Biochemist: What surface does this nanobody cover on its target, a TIGR03792 family protein from Rhodobacterales?

Target: MVIEHLTVRVPLSLQAAYLANDAAIWTATLAAQPGFISKETWRDAATPEMLHLIIRWASRDQWKAVPRATLEATESAFAAALGQSIPIQSCTDLDVLTPVA

Starting nanobody: QVQLVETGGGLVQAGGSLRLSCVASGGVSSILDIGWFRQAPGKERDFVAGILLIVGKTYYQDSVKGRFTISRDNAKNTVYLQMNSLKPEDTAVYYCKALLPDEDDEDETEDVWGRGTLVTVSS

Predicted complex (target, then binder):
Amino acid sequence: MVIEHLTVRVPLSLQAAYLANDAAIWTATLAAQPGFISKETWRDAATPEMLHLIIRWASRDQWKAVPRATLEATESAFAAALGQSIPIQSCTDLDVLTPVA
Amino acid sequence: QVQLVETGGGLVQAGGSLRLSCVASGGVSSILDIGWFRQAPGKERDFVAGILLIVGKTYYQDSVKGRFTISRDNAKNTVYLQMNSLKPEDTAVYYCKALLPDEDDEDETEDVWGRGTLVTVSS
Repeated sequence: MVIEHLTVRVPLSLQAAYLANDAAIWTATLAAQPGFISKETWRDAATPEMLHLIIRWASRDQWKAVPRATLEATESAFAAALGQSIPIQSCTDLDVLTPVA
Repeated sequence: QVQLVETGGGLVQAGGSLRLSCVASGGVSSILDIGWFRQAPGKERDFVAGILLIVGKTYYQDSVKGRFTISRDNAKNTVYLQMNSLKPEDTAVYYCKALLPDEDDEDETEDVWGRGTLVTVSS
């Protein structure tokens, strides 16, 4: 299991619309892809405009196999619905480690 | 080569309804997203409503939510925009747009636009 960790800066006044459109468009698209497990959105306590998107995938190969045209079409629909583009600040690729007993 | 043709525009009184049609032809099976935009005189082209065909999700600009409905008929390769409770501020040229994978690079996308159909809403 691997983690796709994204950060975005979203003004507080836009966050409700961001989360609603993200769920309806991005999360719905990713949930249809092989290997998608879950997605959570966390708000940074020290910097409330910073949102952390935590996406769990069964494998890195399945995450990286999502077609680029699918990603572009989804982002185009999301930006249109939101009325603006919000760039990804960072994307971190993480392995999930199991503690050794 | 996907081509889009809009029909159904016209003059309508405020509070009235119109249904726009966008007929797609050519390589229509490759369309990833299809929707409607509008351009009022002297303004930029604005998003109205769309269908992300990848997951069959419809989405709308806030100002038309509850008044406009986008739908499709796959057998006719047609996307409809049902516009109810029309207001003078809805006056614009309405354009159909399709998003497709790029011909030369399937990992890229390209836009195809229709010619537009004029909707005039009188007070």

Structural biologist: A largely helical, alanine-rich patch spanning target residues 24–29 and 67–81. Numbering is sequential along each chain, without antibody conventions. Every structure and binding effect here is computed, not measured.

Biochemist: In the binder's CDR3, D107 contacts target R68, while T109 meets A69 and hydrogen-bonds to E72. Briefly: D107K plus T109K, and binding?

Structural biologist: Predicted binding is badly impaired. K107 puts a positive charge beside R68, and K109 only grazes E72 and S76. Repulsion and lost hydrogen bonds could both contribute.

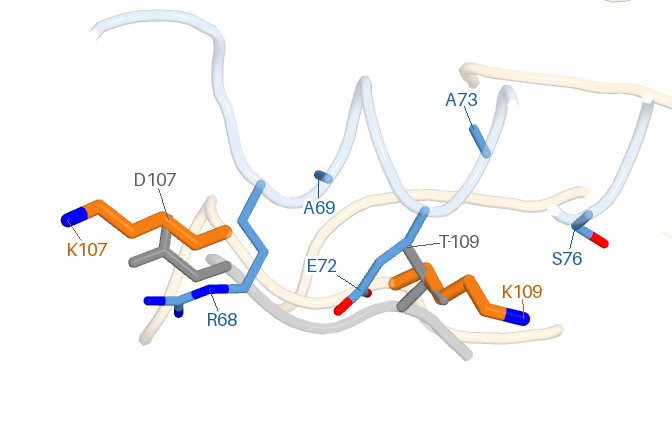
D107K and T109K near target R68 and E72, with old side chains gray, new ones orange and target residues blue. Throughout, dashed lines are the polar contacts of just the one model drawn; the text follows the consensus of the predictions, so the two can differ.

Biochemist: Binder L32 in CDR1 rests against target A69 and A73, and Y59 in CDR2 against I25, A77 and A81. Is the L32I/Y59F variant a stronger or weaker binder than the parent sequence?

Structural biologist: Much weaker, by prediction. No reliable binding arrangement emerges, so contacts cannot apportion blame.

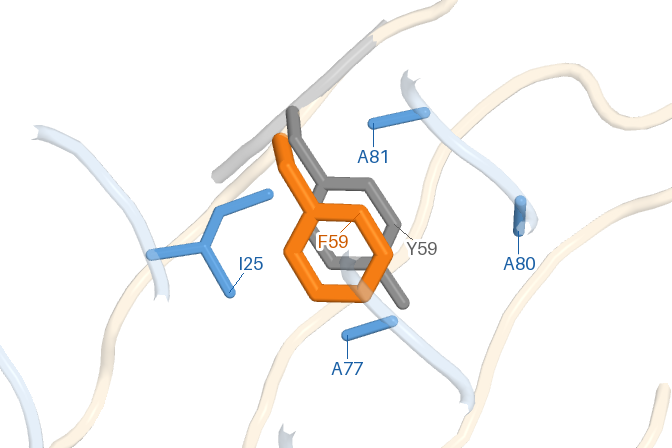
Y59F beside target I25, A77 and A81.

Biochemist: Is binding diminished with Y59F alone?

Structural biologist: Yes, sharply, in the model. F59 touches the same target residues as the tyrosine. The hydroxyl apparently matters, though the contacts don't show why.

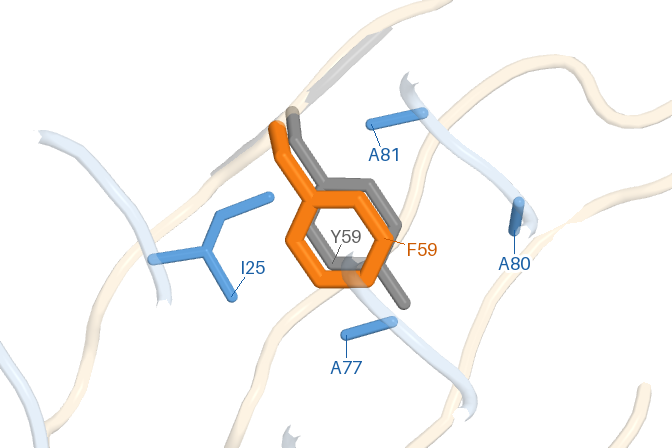
Y59F with target I25, A77, A80 and A81.

Biochemist: Binder E106 in CDR3 just brushes target A69. Will E106K let the binder engage more strongly?

Structural biologist: No, about as strongly, it is predicted. K106 is equally peripheral, which probably explains why reversing the charge is tolerated. The parent sequence stays.

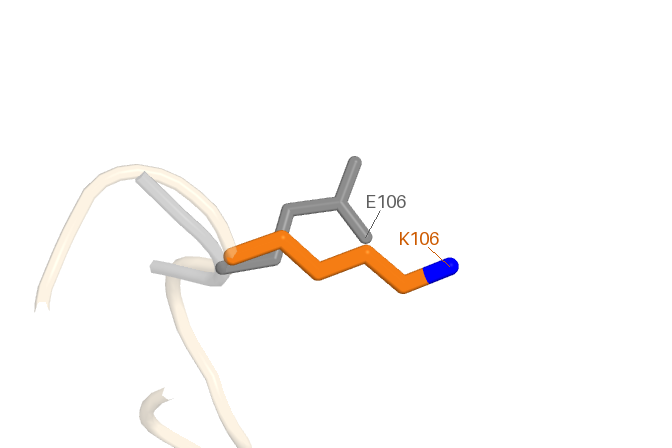
E106K, with no target residue close enough to draw.

Biochemist: Binder K57 in CDR2 skims target A24 and A28, and K97 in CDR3 skims S76. Would K57F with K97L be considered affinity-maturing?

Structural biologist: No, predicted affinity erodes severely. F57 settles against A24 and I25, while L97 has no consistent contact. Either lysine may matter more than its light touch suggests.

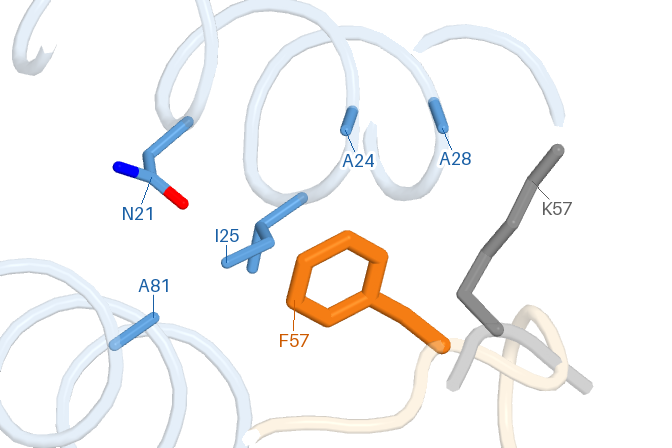
K57F near target A24, I25 and A28.

Biochemist: Back to binder E106, near target A69, and T109, bonded to E72. What do E106D and T109W do to binding?

Structural biologist: They greatly impair it computationally, leaving no dependable pose. Since position 106 tolerates lysine, I suspect tryptophan's bulk, but neither substitution is isolated.

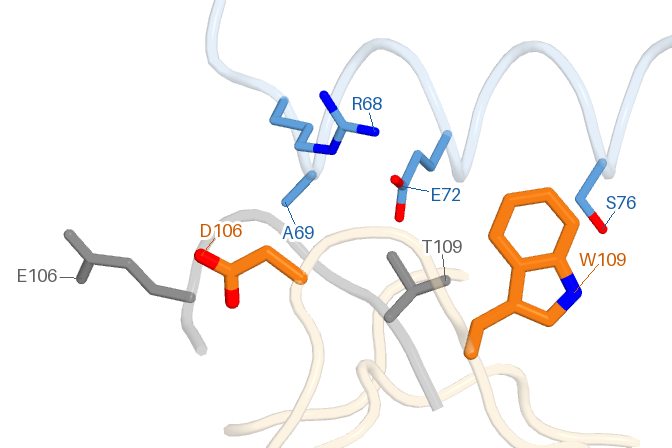
E106D and T109W near target R68, A69 and E72.

Biochemist: Binder V55 in CDR2 touches target T29. Is V55L stronger or weaker than the parent sequence?

Structural biologist: Weaker, as modelled, although L55 reaches A28 as well as T29. Leucine lacks valine's branch at the beta carbon, which may help shape this loop.

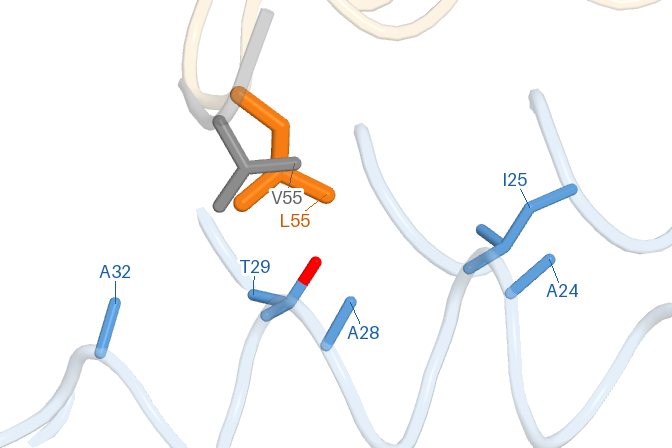
V55L beside target A28 and T29.

Biochemist: Take binder L32, on target A69 and A73, and Y59, on I25, A77 and A81. Is binding diminished in the L32S/Y59W variant?

Structural biologist: Yes, the predicted loss is large, with no trustworthy pose. Serine gives up nonpolar surface and tryptophan demands more room; either could be responsible.

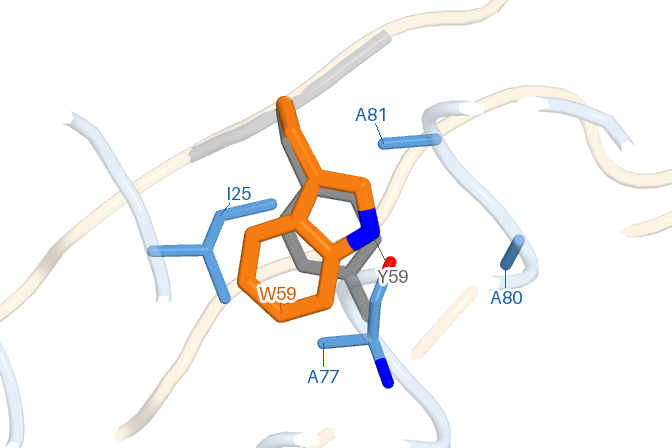
Y59W, overlaid on the earlier design's pose, near target I25, A77 and A81.

Biochemist: In CDR2, binder L52 lies against target A73 and T74, and I54 against T70. Will L52I with I54A strengthen engagement?

Structural biologist: No, expect far weaker binding. The pose becomes uncertain. Reshaping one side chain while shortening its neighbor plausibly spoils the fit to the helix.

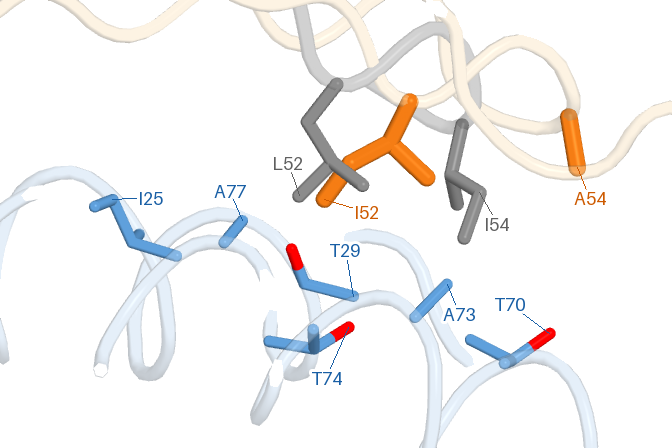
L52I and I54A near target T70, A73 and T74.

Biochemist: Binder D33 in CDR1 grazes target A77, close to L52 on A73 and T74. Would D33L plus L52Y mature affinity?

Structural biologist: No, computed affinity stays flat. L33 meets A73, while Y52 adds I25 and A77 and hydrogen-bonds to T29 and T74. Binder K57 gains I25, but T109 loses its backbone hydrogen bond to E72. Gains and costs may cancel, and the pair is not kept.

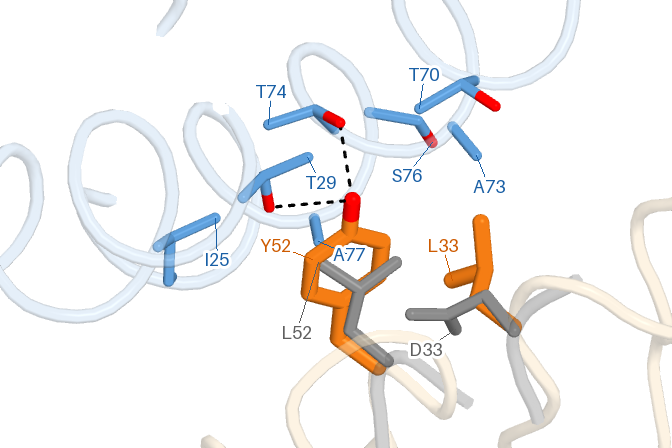
D33L and L52Y near target T29, A73, T74 and A77.

Biochemist: Binder G56 in CDR2 has no persistent target contact. Briefly: G56D and binding?

Structural biologist: It improves predicted binding and joins the parent sequence. D56 makes no lasting contact either, so the interface offers no explanation. Replacing flexible glycine might steady the loop.

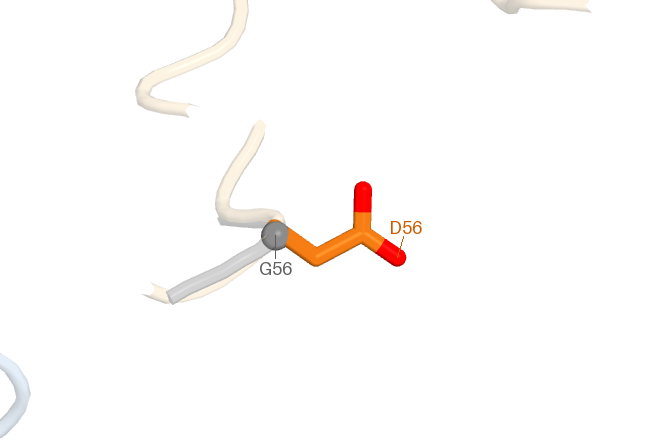
G56D, with no target residue within drawing range.

Biochemist: Binder I54 sits on target T70, and K97 lightly touches S76. Is I54Y/K97L stronger or weaker than the new parent sequence?

Structural biologist: Far weaker in the prediction, without a credible pose. Tyrosine may crowd the site, but K97L has now appeared in two poor variants and is also suspect.

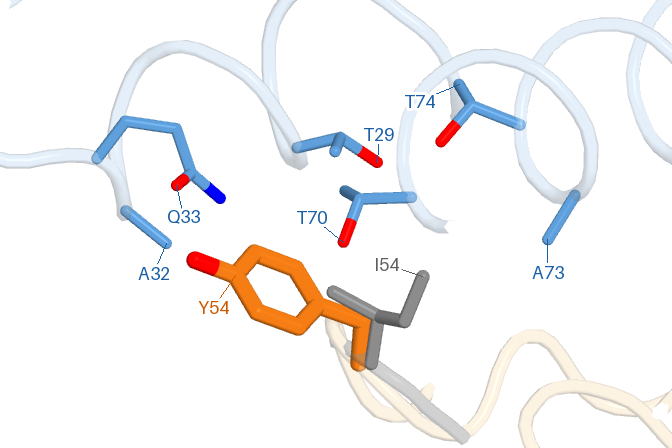
I54Y, overlaid on the earlier design's pose, near target T29, T70 and T74.

Biochemist: Binder D107 contacts target R68, and T109 meets A69 and hydrogen-bonds to E72. Is binding diminished with D107Q and T109I?

Structural biologist: No, the model has it enhanced, and both are carried forward. Q107 hydrogen-bonds with R68 and pairs backbone to backbone with A69. I109 covers A69 and E72, bonding to E72 through its backbone. Better loop anchoring is a plausible reason, though the credit belongs to the pair.

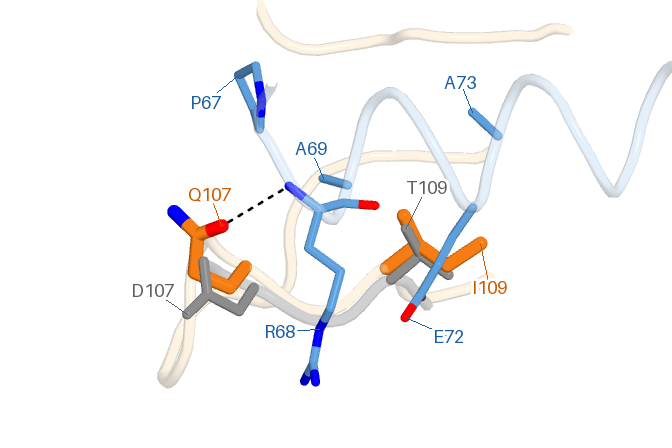
D107Q and T109I beside target R68, A69 and E72.

Biochemist: Binder K57 now rests on target A24, and I109 on A69 and E72. Will K57V with I109V tighten engagement?

Structural biologist: No, it is predicted to be about the same, so neither is adopted. V57 only skims A24 and I25; V109 keeps its packing but loses the backbone hydrogen bond. That bond and the lysine seem dispensable here.

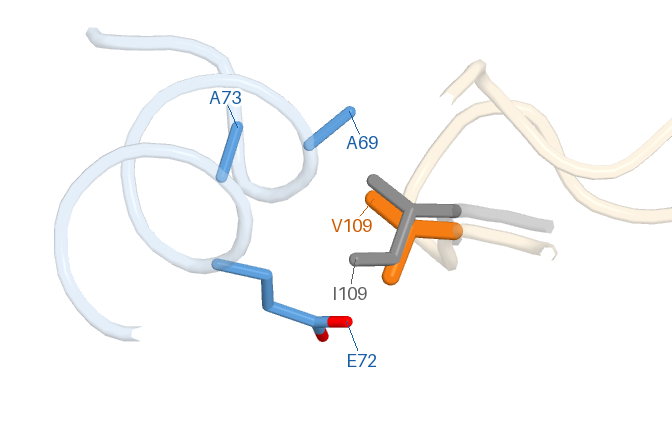
I109V beside target A69, E72 and A73.

Biochemist: Would I54H alone, replacing the binder's isoleucine against target T70, be affinity-maturing?

Structural biologist: No, modelled affinity falls steeply. H54 leaves T70 for T29, where it forms a hydrogen bond. That apparently cannot replace the nonpolar fit against T70.

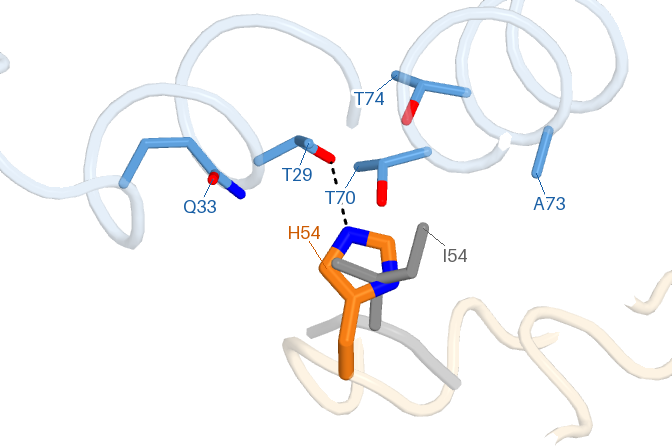
I54H near target T29 and T70.

Biochemist: Binder V55 currently touches target A28 and T29. Briefly: V55I and binding?

Structural biologist: Predicted binding improves, and the substitution is kept. I55 also reaches I25, though binder K57 loses A24. Unlike leucine, isoleucine adds a carbon while preserving valine's beta branch, which probably extends the packing without disturbing the loop.

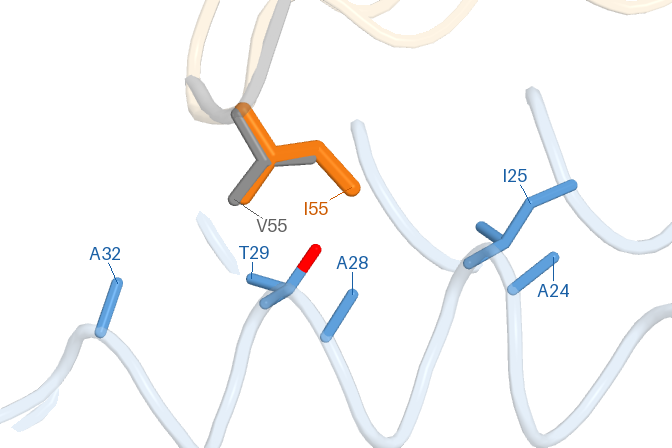
V55I beside target I25, A28 and T29.

Biochemist: Binder L32 lies on target A69 and A73, and Q107 hydrogen-bonds with R68 and A69. Is L32E/Q107Y stronger or weaker than the parent sequence?

Structural biologist: Much weaker, computationally. E32 keeps those neighbors but places a charge against alanines, while Y107 touches R68 without the hydrogen bonds. Both look costly, and their effects cannot be separated.

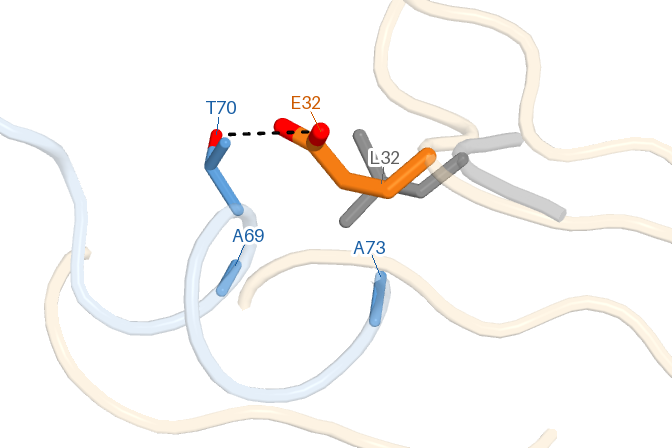
L32E beside target A69, T70 and A73.

Biochemist: Which design comes out best overall?

Structural biologist: The one carrying V55I, G56D, D107Q and T109I. It is predicted to bind far better than the start, with a confidently modelled interface.

Final nanobody: QVQLVETGGGLVQAGGSLRLSCVASGGVSSILDIGWFRQAPGKERDFVAGILLIIDKTYYQDSVKGRFTISRDNAKNTVYLQMNSLKPEDTAVYYCKALLPDEDDEQEIEDVWGRGTLVTVSS

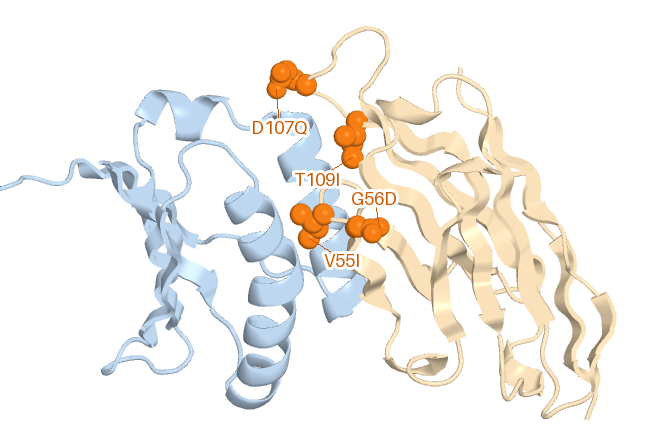
The final complex, with target pale blue, binder pale orange and side chains that differ from the start as orange spheres.

Biochemist: So what does this target want from a binder?

Structural biologist: The predictions favor closely fitted nonpolar side chains over its alanines and threonines. Binder L32, L52 and L99 gather around target A73, framework F47 covers A80, and I54 meets T70. Position 55 does best with beta-branched isoleucine, and 59 with tyrosine rather than phenylalanine. Aspartate beats glycine at 56 without steady contact.

At the charged end, they favor Q107 for hydrogen bonds to target R68 and A69, together with a branched aliphatic residue at 109. Binder E108 forms a salt bridge with R68, despite lying near E72.

They disfavor leucine at 55 and histidine at 54. On the weaker evidence of paired substitutions, avoid polar residues at 32, leucine at 97, and lysine or large aromatics at 107 and 109. Extra contacts alone do not ensure better predicted binding.